Substitutions in a minibinder against the RNA-binding protein Hfq

The target was the RNA-binding protein Hfq: MSNQASVQDEFLQALLKGKTPASVYLINGIRLSGQVASFDSYVVLLESPSGHQMVFKHAISTVMPSTGERAPRSLPNAEDNRARTSRA

The starting binder was an 89-residue minibinder: GPVVLSERERRFLEESVGALRLMYKFLRAGREREFLEIAESFVRIQASYGMSLRELKMFLAGLRYARRKRDEEFDPEEARRAMLEALRQ

This is the structural model for those sequences.
Amino acid sequence: MSNQASVQDEFLQALLKGKTPASVYLINGIRLSGQVASFDSYVVLLESPSGHQMVFKHAISTVMPSTGERAPRSLPNAEDNRARTSRA
Amino acid sequence: GPVVLSERERRFLEESVGALRLMYKFLRAGREREFLEIAESFVRIQASYGMSLRELKMFLAGLRYARRKRDEEFDPEEARRAMLEALRQ
Repeated sequence: MSNQASVQDEFLQALLKGKTPASVYLINGIRLSGQVASFDSYVVLLESPSGHQMVFKHAISTVMPSTGERAPRSLPNAEDNRARTSRA
Repeated sequence: GPVVLSERERRFLEESVGALRLMYKFLRAGREREFLEIAESFVRIQASYGMSLRELKMFLAGLRYARRKRDEEFDPEEARRAMLEALRQ
């Protein structure tokens, strides 16, 4: 039962652990806002003041944290997302 | 006889079992209102992508299975079978 966690799963795990508010953009243009409350291989559960919403991962275009200015792409190697605080 | 699924329907089935497993945790915690809230929201979102009647029938059967099993163990293969059975009607 090993599963091969994707880089997207690592990113979602970080949002989950950090309770980081996020914006989830769906491929049909809908935007959802909330914290990642849980996820598995196929779905993400978001929690917001308006309630819980669950979406298929394949329906997600982009997930962006709401607290940073960098734009992680849910790709294996988001460009230098660790260097945001040091000025350069 | 056997139920034939399109590729889209097979994906929907597999992914919906995953969704139901996560939602089922609310039932086990005695939070049935939240379980139903998530189900309603999920259907509304899927409808915006053009959810078919067959996909809806499968999902509703999965919801019924999960609610029947609230005091037992959720078995993904049993859920899958219940969802496929709904298409035999």

All structures and outcomes described here were computed, and none was measured.

The first step made F12->L in helix 1 of the binder, which had no reliably modelled position on Hfq. The predicted effect was neutral, and the starting design remained the incumbent. L12 lay against target F56, to no evident advantage.

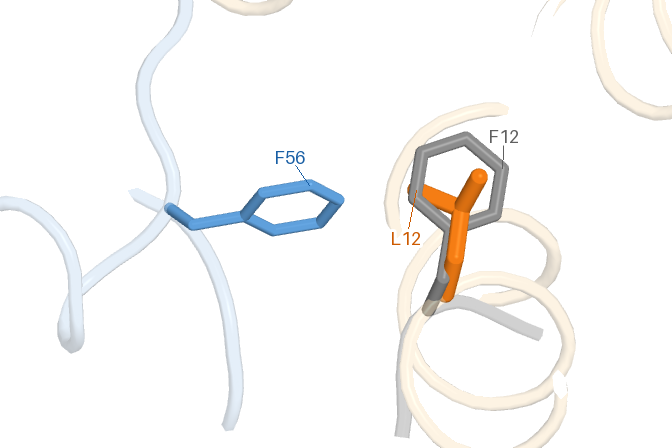
Binder F12->L beside target F56, with the old side chain in gray, the new one in orange and the target in blue. Here and below, any dashes link polar atoms that lie close in one sampled model; a bond that most other predictions lack is treated as absent in the text.

Step 2 combined E14->M in helix 1 with D75->S in a loop, neither of which had dependable prior contacts. The modelled interface improved, and both were kept. M14 packed against target Y42, while S75 made no lasting contact. Methionine plausibly suited the aromatic ring better than glutamate, although the two substitutions were not separated.

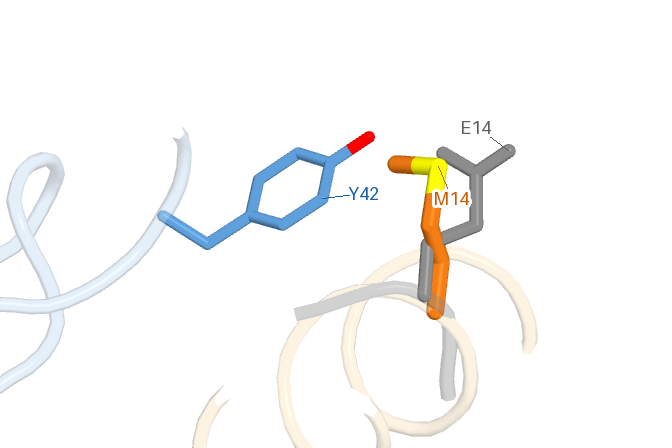
Binder E14->M beside target Y42.

Step 3 made Y49->L in helix 2, where the tyrosine had touched target I27, N28 and A59 and hydrogen-bonded to the A59 backbone. The predicted gain was large, and L49 joined the incumbent. It retained the I27 and N28 contacts, and binder S48 gained a backbone hydrogen bond to target N28. The smaller side chain may have let the helix settle closer to this loop.

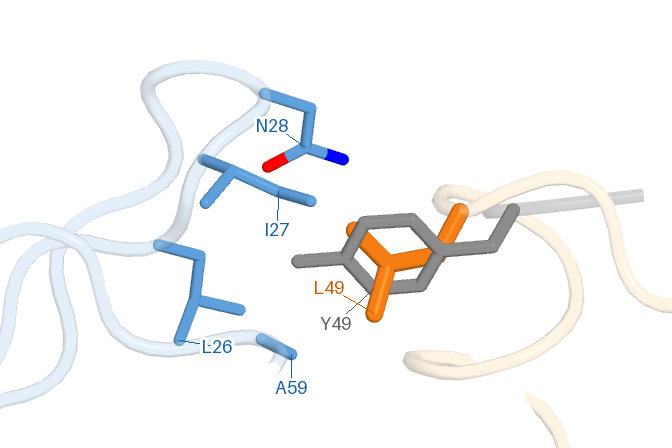
Binder Y49->L with target L26, I27, N28 and A59.

Step 4 paired F26->I in helix 1 with I38->E in helix 2. F26 had contacted target L45 and H52, and I38 target H52 and M54. A large predicted loss followed, and the pair was dropped. The binder could no longer be placed reliably, possibly because a charge had entered a largely nonpolar patch.

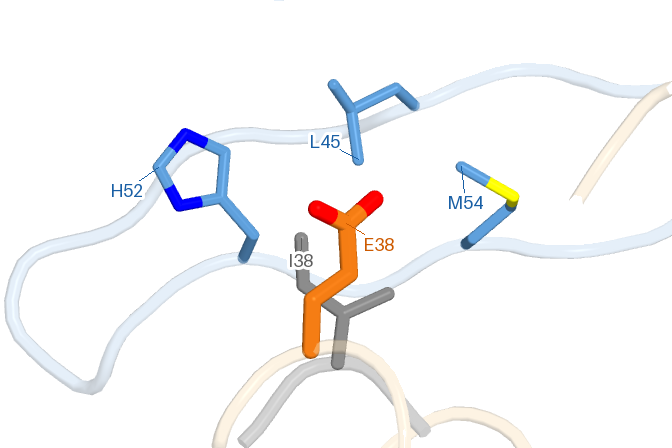
Binder I38->E with target L45, H52 and M54.

Step 5 made A19->L and I45->V. A19 had grazed target V43 and M54, and I45 had rested on target L32 and V55. The modelled interface deteriorated sharply, and neither was retained. L19 reached target V43, M54 and F56, and new hydrogen bonds formed elsewhere, but V45 only brushed the target and binder F42 lost target M54. The larger residue at 19 may have displaced neighboring packing.

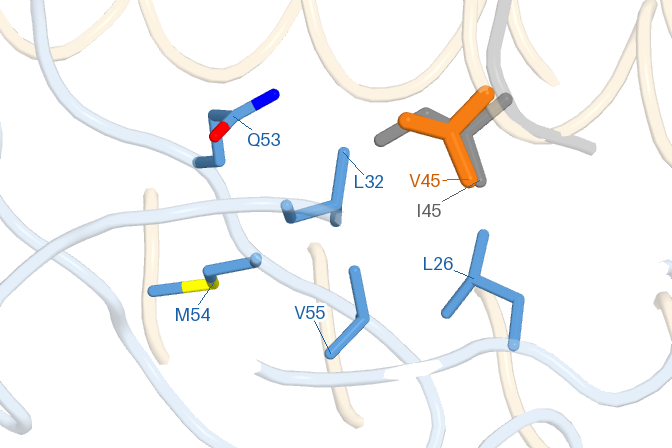
Binder I45->V with target L26, L32, Q53, M54 and V55.

Step 6 introduced S16->L and S48->Q. S16 had lightly touched target F56, and S48 had hydrogen-bonded to target N28. The predicted effect was negative, so the incumbent stood. L16 added no packing. Q48 reached target I30 and kept the backbone bond but lost serine's other bond to N28, which probably favored a short polar side chain. Binder I22's predecessor, L22, also lost target M54.

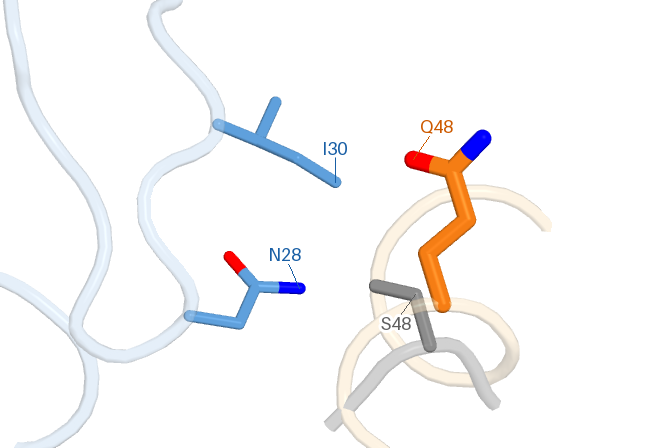
Binder S48->Q with target N28 and I30.

Step 7 combined M14->I, E15->F and I38->N. M14 had touched target Y42, E15 had packed against target Y42 and F56 and hydrogen-bonded to H58, and I38 had contacted target H52 and M54. The set was predicted to destabilize the complex greatly and was discarded. No dependable binding arrangement remained, perhaps because contacts on both helices were disturbed at once.

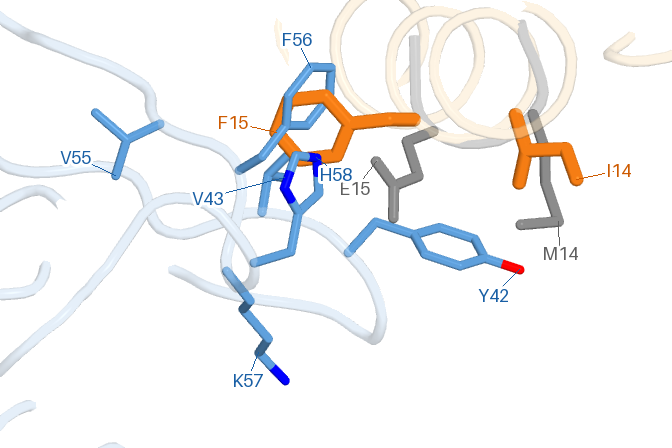
Binder E15->F and M14->I, overlaid on the incumbent's pose, near target Y42, F56 and H58.

Step 8 joined G18->T, at a glycine that had skimmed target D40, with A19->L beside target V43 and M54. The result was a predicted loss, leaving the incumbent in place. T18 met target Y42, and L19 again met V43, M54 and F56. However, binder M14 and E15 lost Y42, and binder F42 again lost M54, consistent with crowding by leucine.

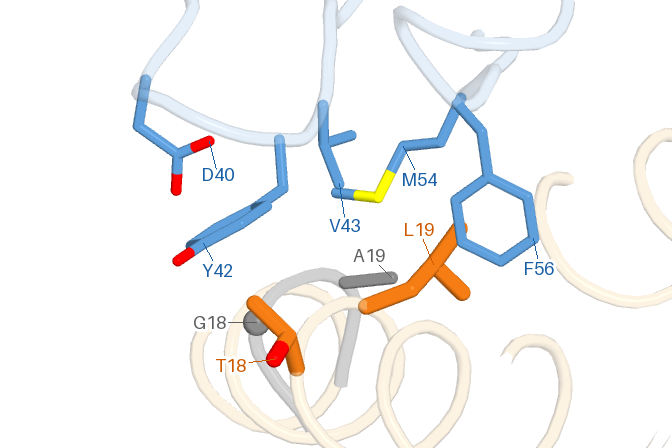
Binder A19->L and G18->T with target D40, Y42, V43, M54 and F56.

Step 9 made G18->S near target D40 and L22->I, where leucine had contacted target V43 and M54. The pair was predicted to stabilize the complex and was carried forward. S18 packed against target Y42, while I22 kept only M54. Serine may have added contact with little bulk and steadied the helix relative to glycine, but its contribution was not isolated.

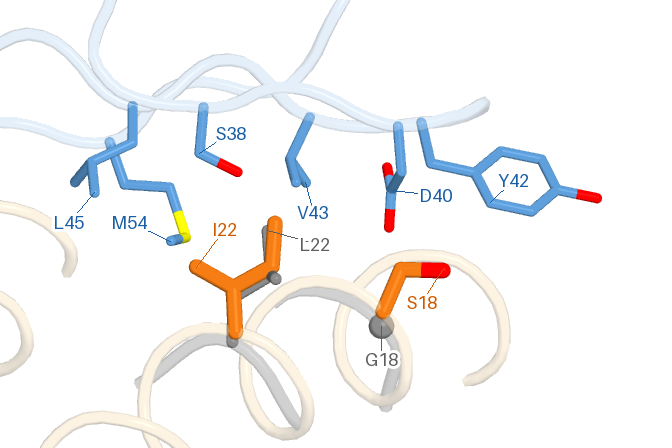
Binder L22->I and G18->S near target D40, Y42, V43 and M54.

Step 10 made E15->L and I45->K, at residues that had contacted target Y42, F56 and H58, and target L32 and V55, respectively. The predicted effect was strongly negative, and both were rejected. The new side chains kept those neighbors, but the H58 hydrogen bond disappeared and binder I38 lost target L45 and M54. The missing bond or a charge against nonpolar residues could have been responsible.

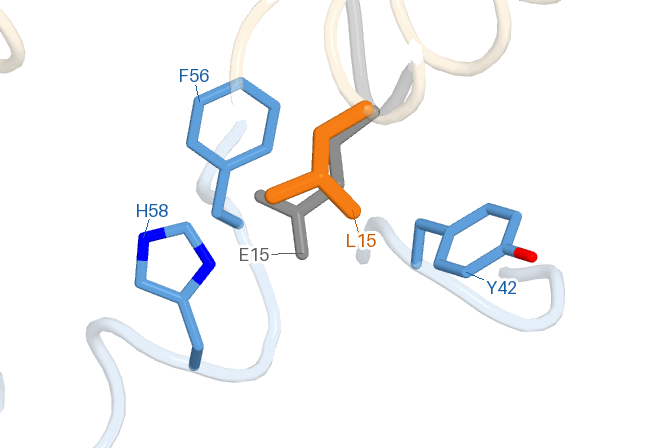
Binder E15->L with target Y42, F56 and H58.

Step 11 paired S16->D, at the edge of target F56, with L49->A, where leucine had lain against target N28. The modelled interface deteriorated, and the incumbent was unchanged. Both new residues made only glancing contact, and binder S48 lost its backbone bond to N28. Alanine was probably too small to support the helix against this loop.

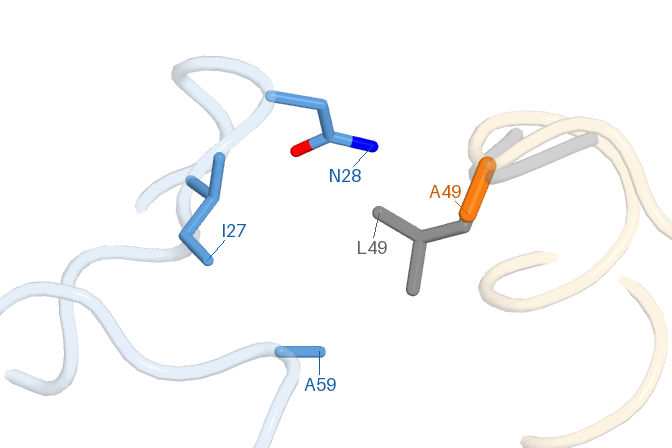
Binder L49->A with target I27, N28 and A59.

Step 12 made F26->Y and S41->L. F26 had rested on target L45, and S41 had brushed target H52 and Q53. Essentially no change was predicted, and neither was adopted. Y26 contacted target L45 and H52, and L41 reached target G51. These and other added contacts may have been offset by binder I45 leaving target L32.

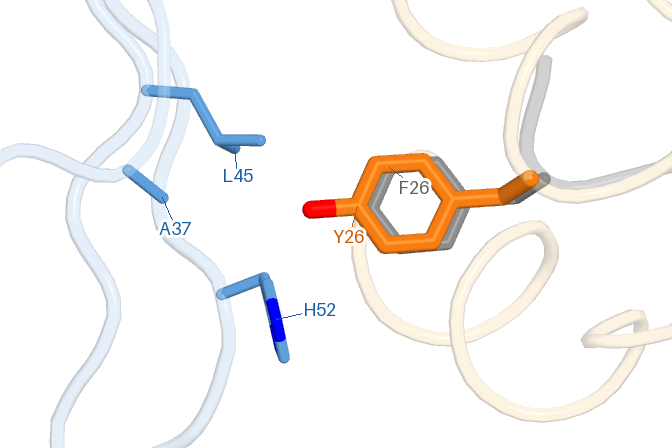
Binder F26->Y with target A37, L45 and H52.

Step 13 combined E15->V, I38->E and Q46->L. E15 had engaged target Y42, F56 and H58, I38 target L45, H52 and M54, and Q46 target F56. The predicted loss was large, and the set was dropped. As in step 4, the binder had no reliable placement, again suggesting that glutamate was poorly suited to position 38.

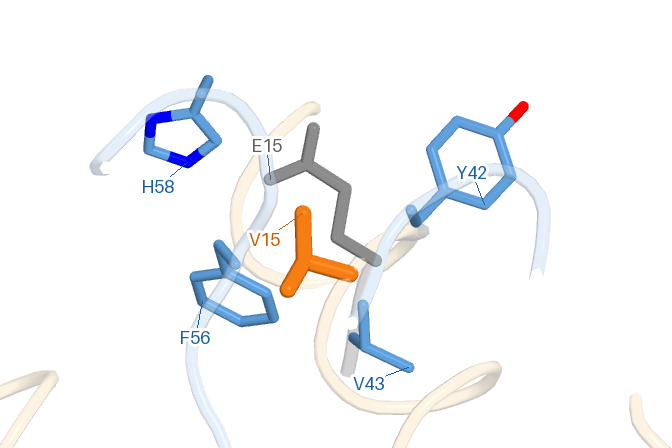
Binder E15->V, overlaid on the incumbent's pose, with target Y42, V43, F56 and H58.

Step 14 tested I38->N alone, where isoleucine had contacted target L45, H52 and M54. It was predicted to destabilize the complex, so I38 stayed. N38 retained only H52. This isolated change suggested that the nonpolar L45 and M54 side chains needed a hydrophobic partner, which an amide could not supply.

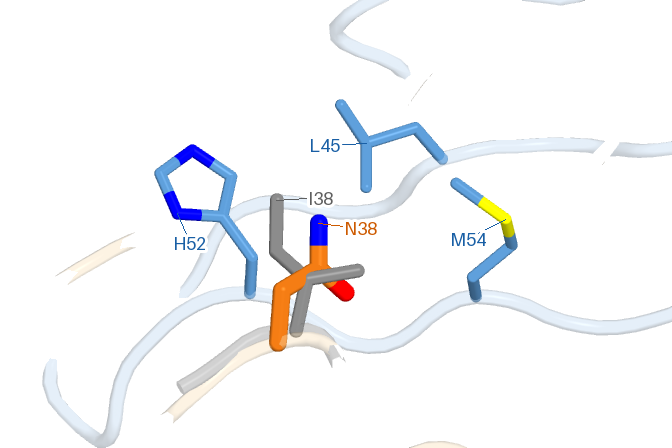
Binder I38->N with target L45, H52 and M54.

Step 15 introduced F26->W and E34->Y. F26 had packed against target L45, and E34 had grazed target H52. The modelled interface deteriorated greatly, and the incumbent held. Both new rings lay against H52, and position 26 lost L45. Two bulky aromatics may have competed for too little space.

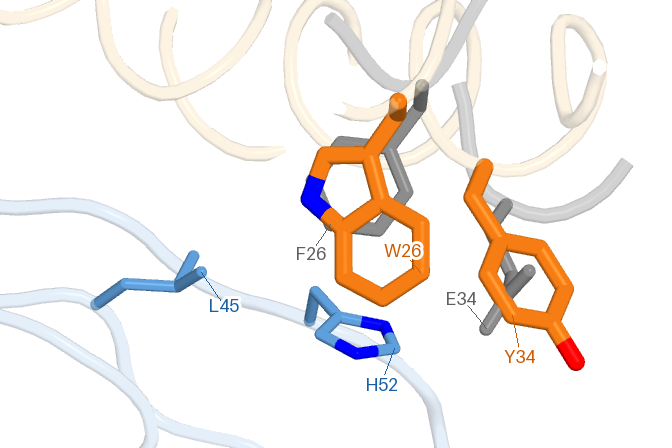
Binder F26->W and E34->Y with target L45 and H52.

Step 16 made R11->T, S41->Q and I45->T. R11 had contacted target H58, S41 had skimmed target H52 and Q53, and I45 had rested on target L32 and V55. The predicted effect was neutral, and none was kept. T11 had no persistent contact, Q41 packed against target Q53, and T45 only brushed target L26. The lost contacts were apparently either dispensable or compensated by Q41.

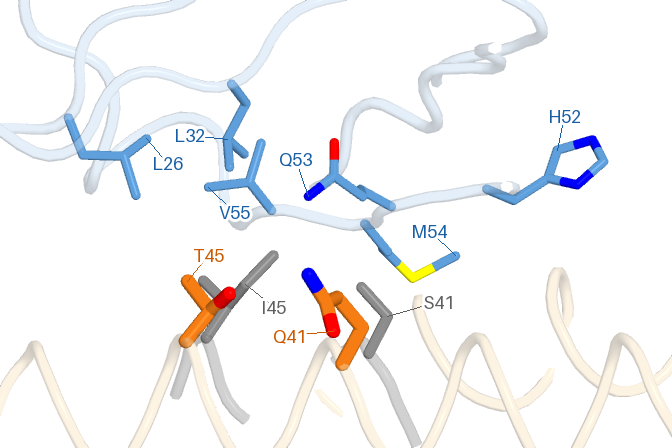
Binder I45->T and S41->Q near target L26, L32, H52, Q53 and V55.

Step 17 combined E15->L, S18->R and F26->H. E15 had engaged target Y42, F56 and H58, S18 target Y42, and F26 target L45. A large predicted loss excluded the set. The binder lacked a dependable position, so contacts could not identify the cause.

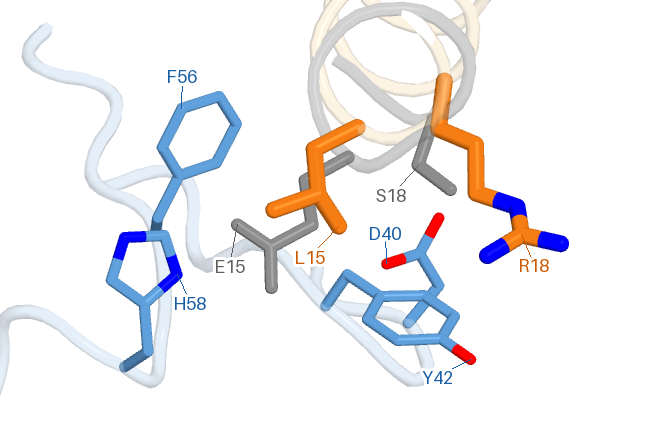
Binder E15->L and S18->R, overlaid on the incumbent's pose, with target D40, Y42, F56 and H58.

Step 18 made E15->A, E37->S and F42->A. E15 had contacted target Y42, F56 and H58, E37 target G51, and binder F42 target M54 and F56. The predicted effect was positive, and all three were adopted. A15 kept F56, S37 had no stable contact, and A42 grazed M54. Binder S18 and A19 gained packing against target V43 and M54, respectively, while binder I38 lost M54 and I45 lost target L32 and V55. Smaller side chains may have let helix 1 sit closer, although the contacts alone did not explain the gain.

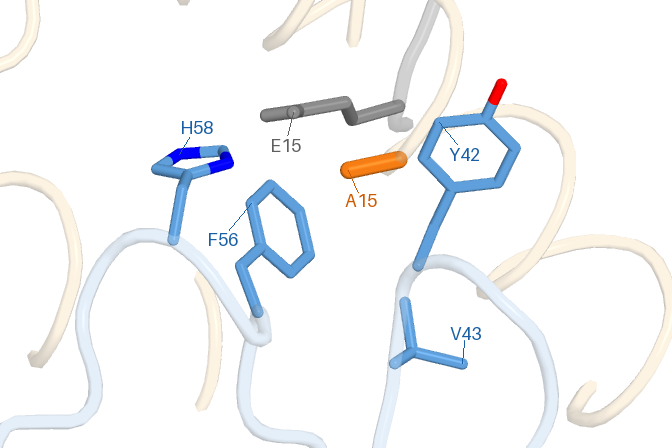
Binder E15->A with target Y42, V43, F56 and H58.

This last incumbent was the best design overall, with a confidently modelled interface and a large predicted gain over the start. It carried E14->M, E15->A, G18->S, L22->I, E37->S, F42->A, Y49->L and D75->S.

Its sequence was: GPVVLSERERRFLMASVSALRIMYKFLRAGREREFLSIAESAVRIQASLGMSLRELKMFLAGLRYARRKRDEEFSPEEARRAMLEALRQ

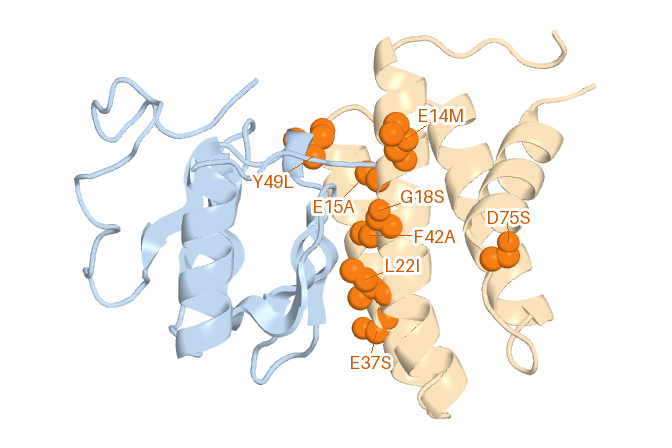
The final complex, with Hfq in pale blue, the binder in pale orange and side chains that differ from the start as orange spheres.

Overall, the predictions favored a largely nonpolar two-helix face against the Hfq strands, with polar contacts to the loops. On binder helix 1, F12 and A15 met target F56, M14 and S18 met target Y42, and A19, I22 and M23 covered target M54. Target D40 took a hydrogen bond from binder S18 and a salt bridge from R21. Binder F26 and I38 shared target L45 and H52, Q46 met target F56, and S48 and L49 held the target loop at I27 and N28.

The clearest predicted preferences, each from a single substitution, were for leucine over tyrosine at binder position 49 and hydrophobic isoleucine over asparagine at 38. Combined substitutions pointed less firmly to small residues at 15, 18 and 19, methionine at 14, phenylalanine or tyrosine at 26, and serine at 48. The predictions disfavored polar or charged residues at 38 and, again only in combination, larger hydrophobic residues at 15 and 19, isoleucine, histidine or tryptophan at 26, lysine at 45 and alanine at 49.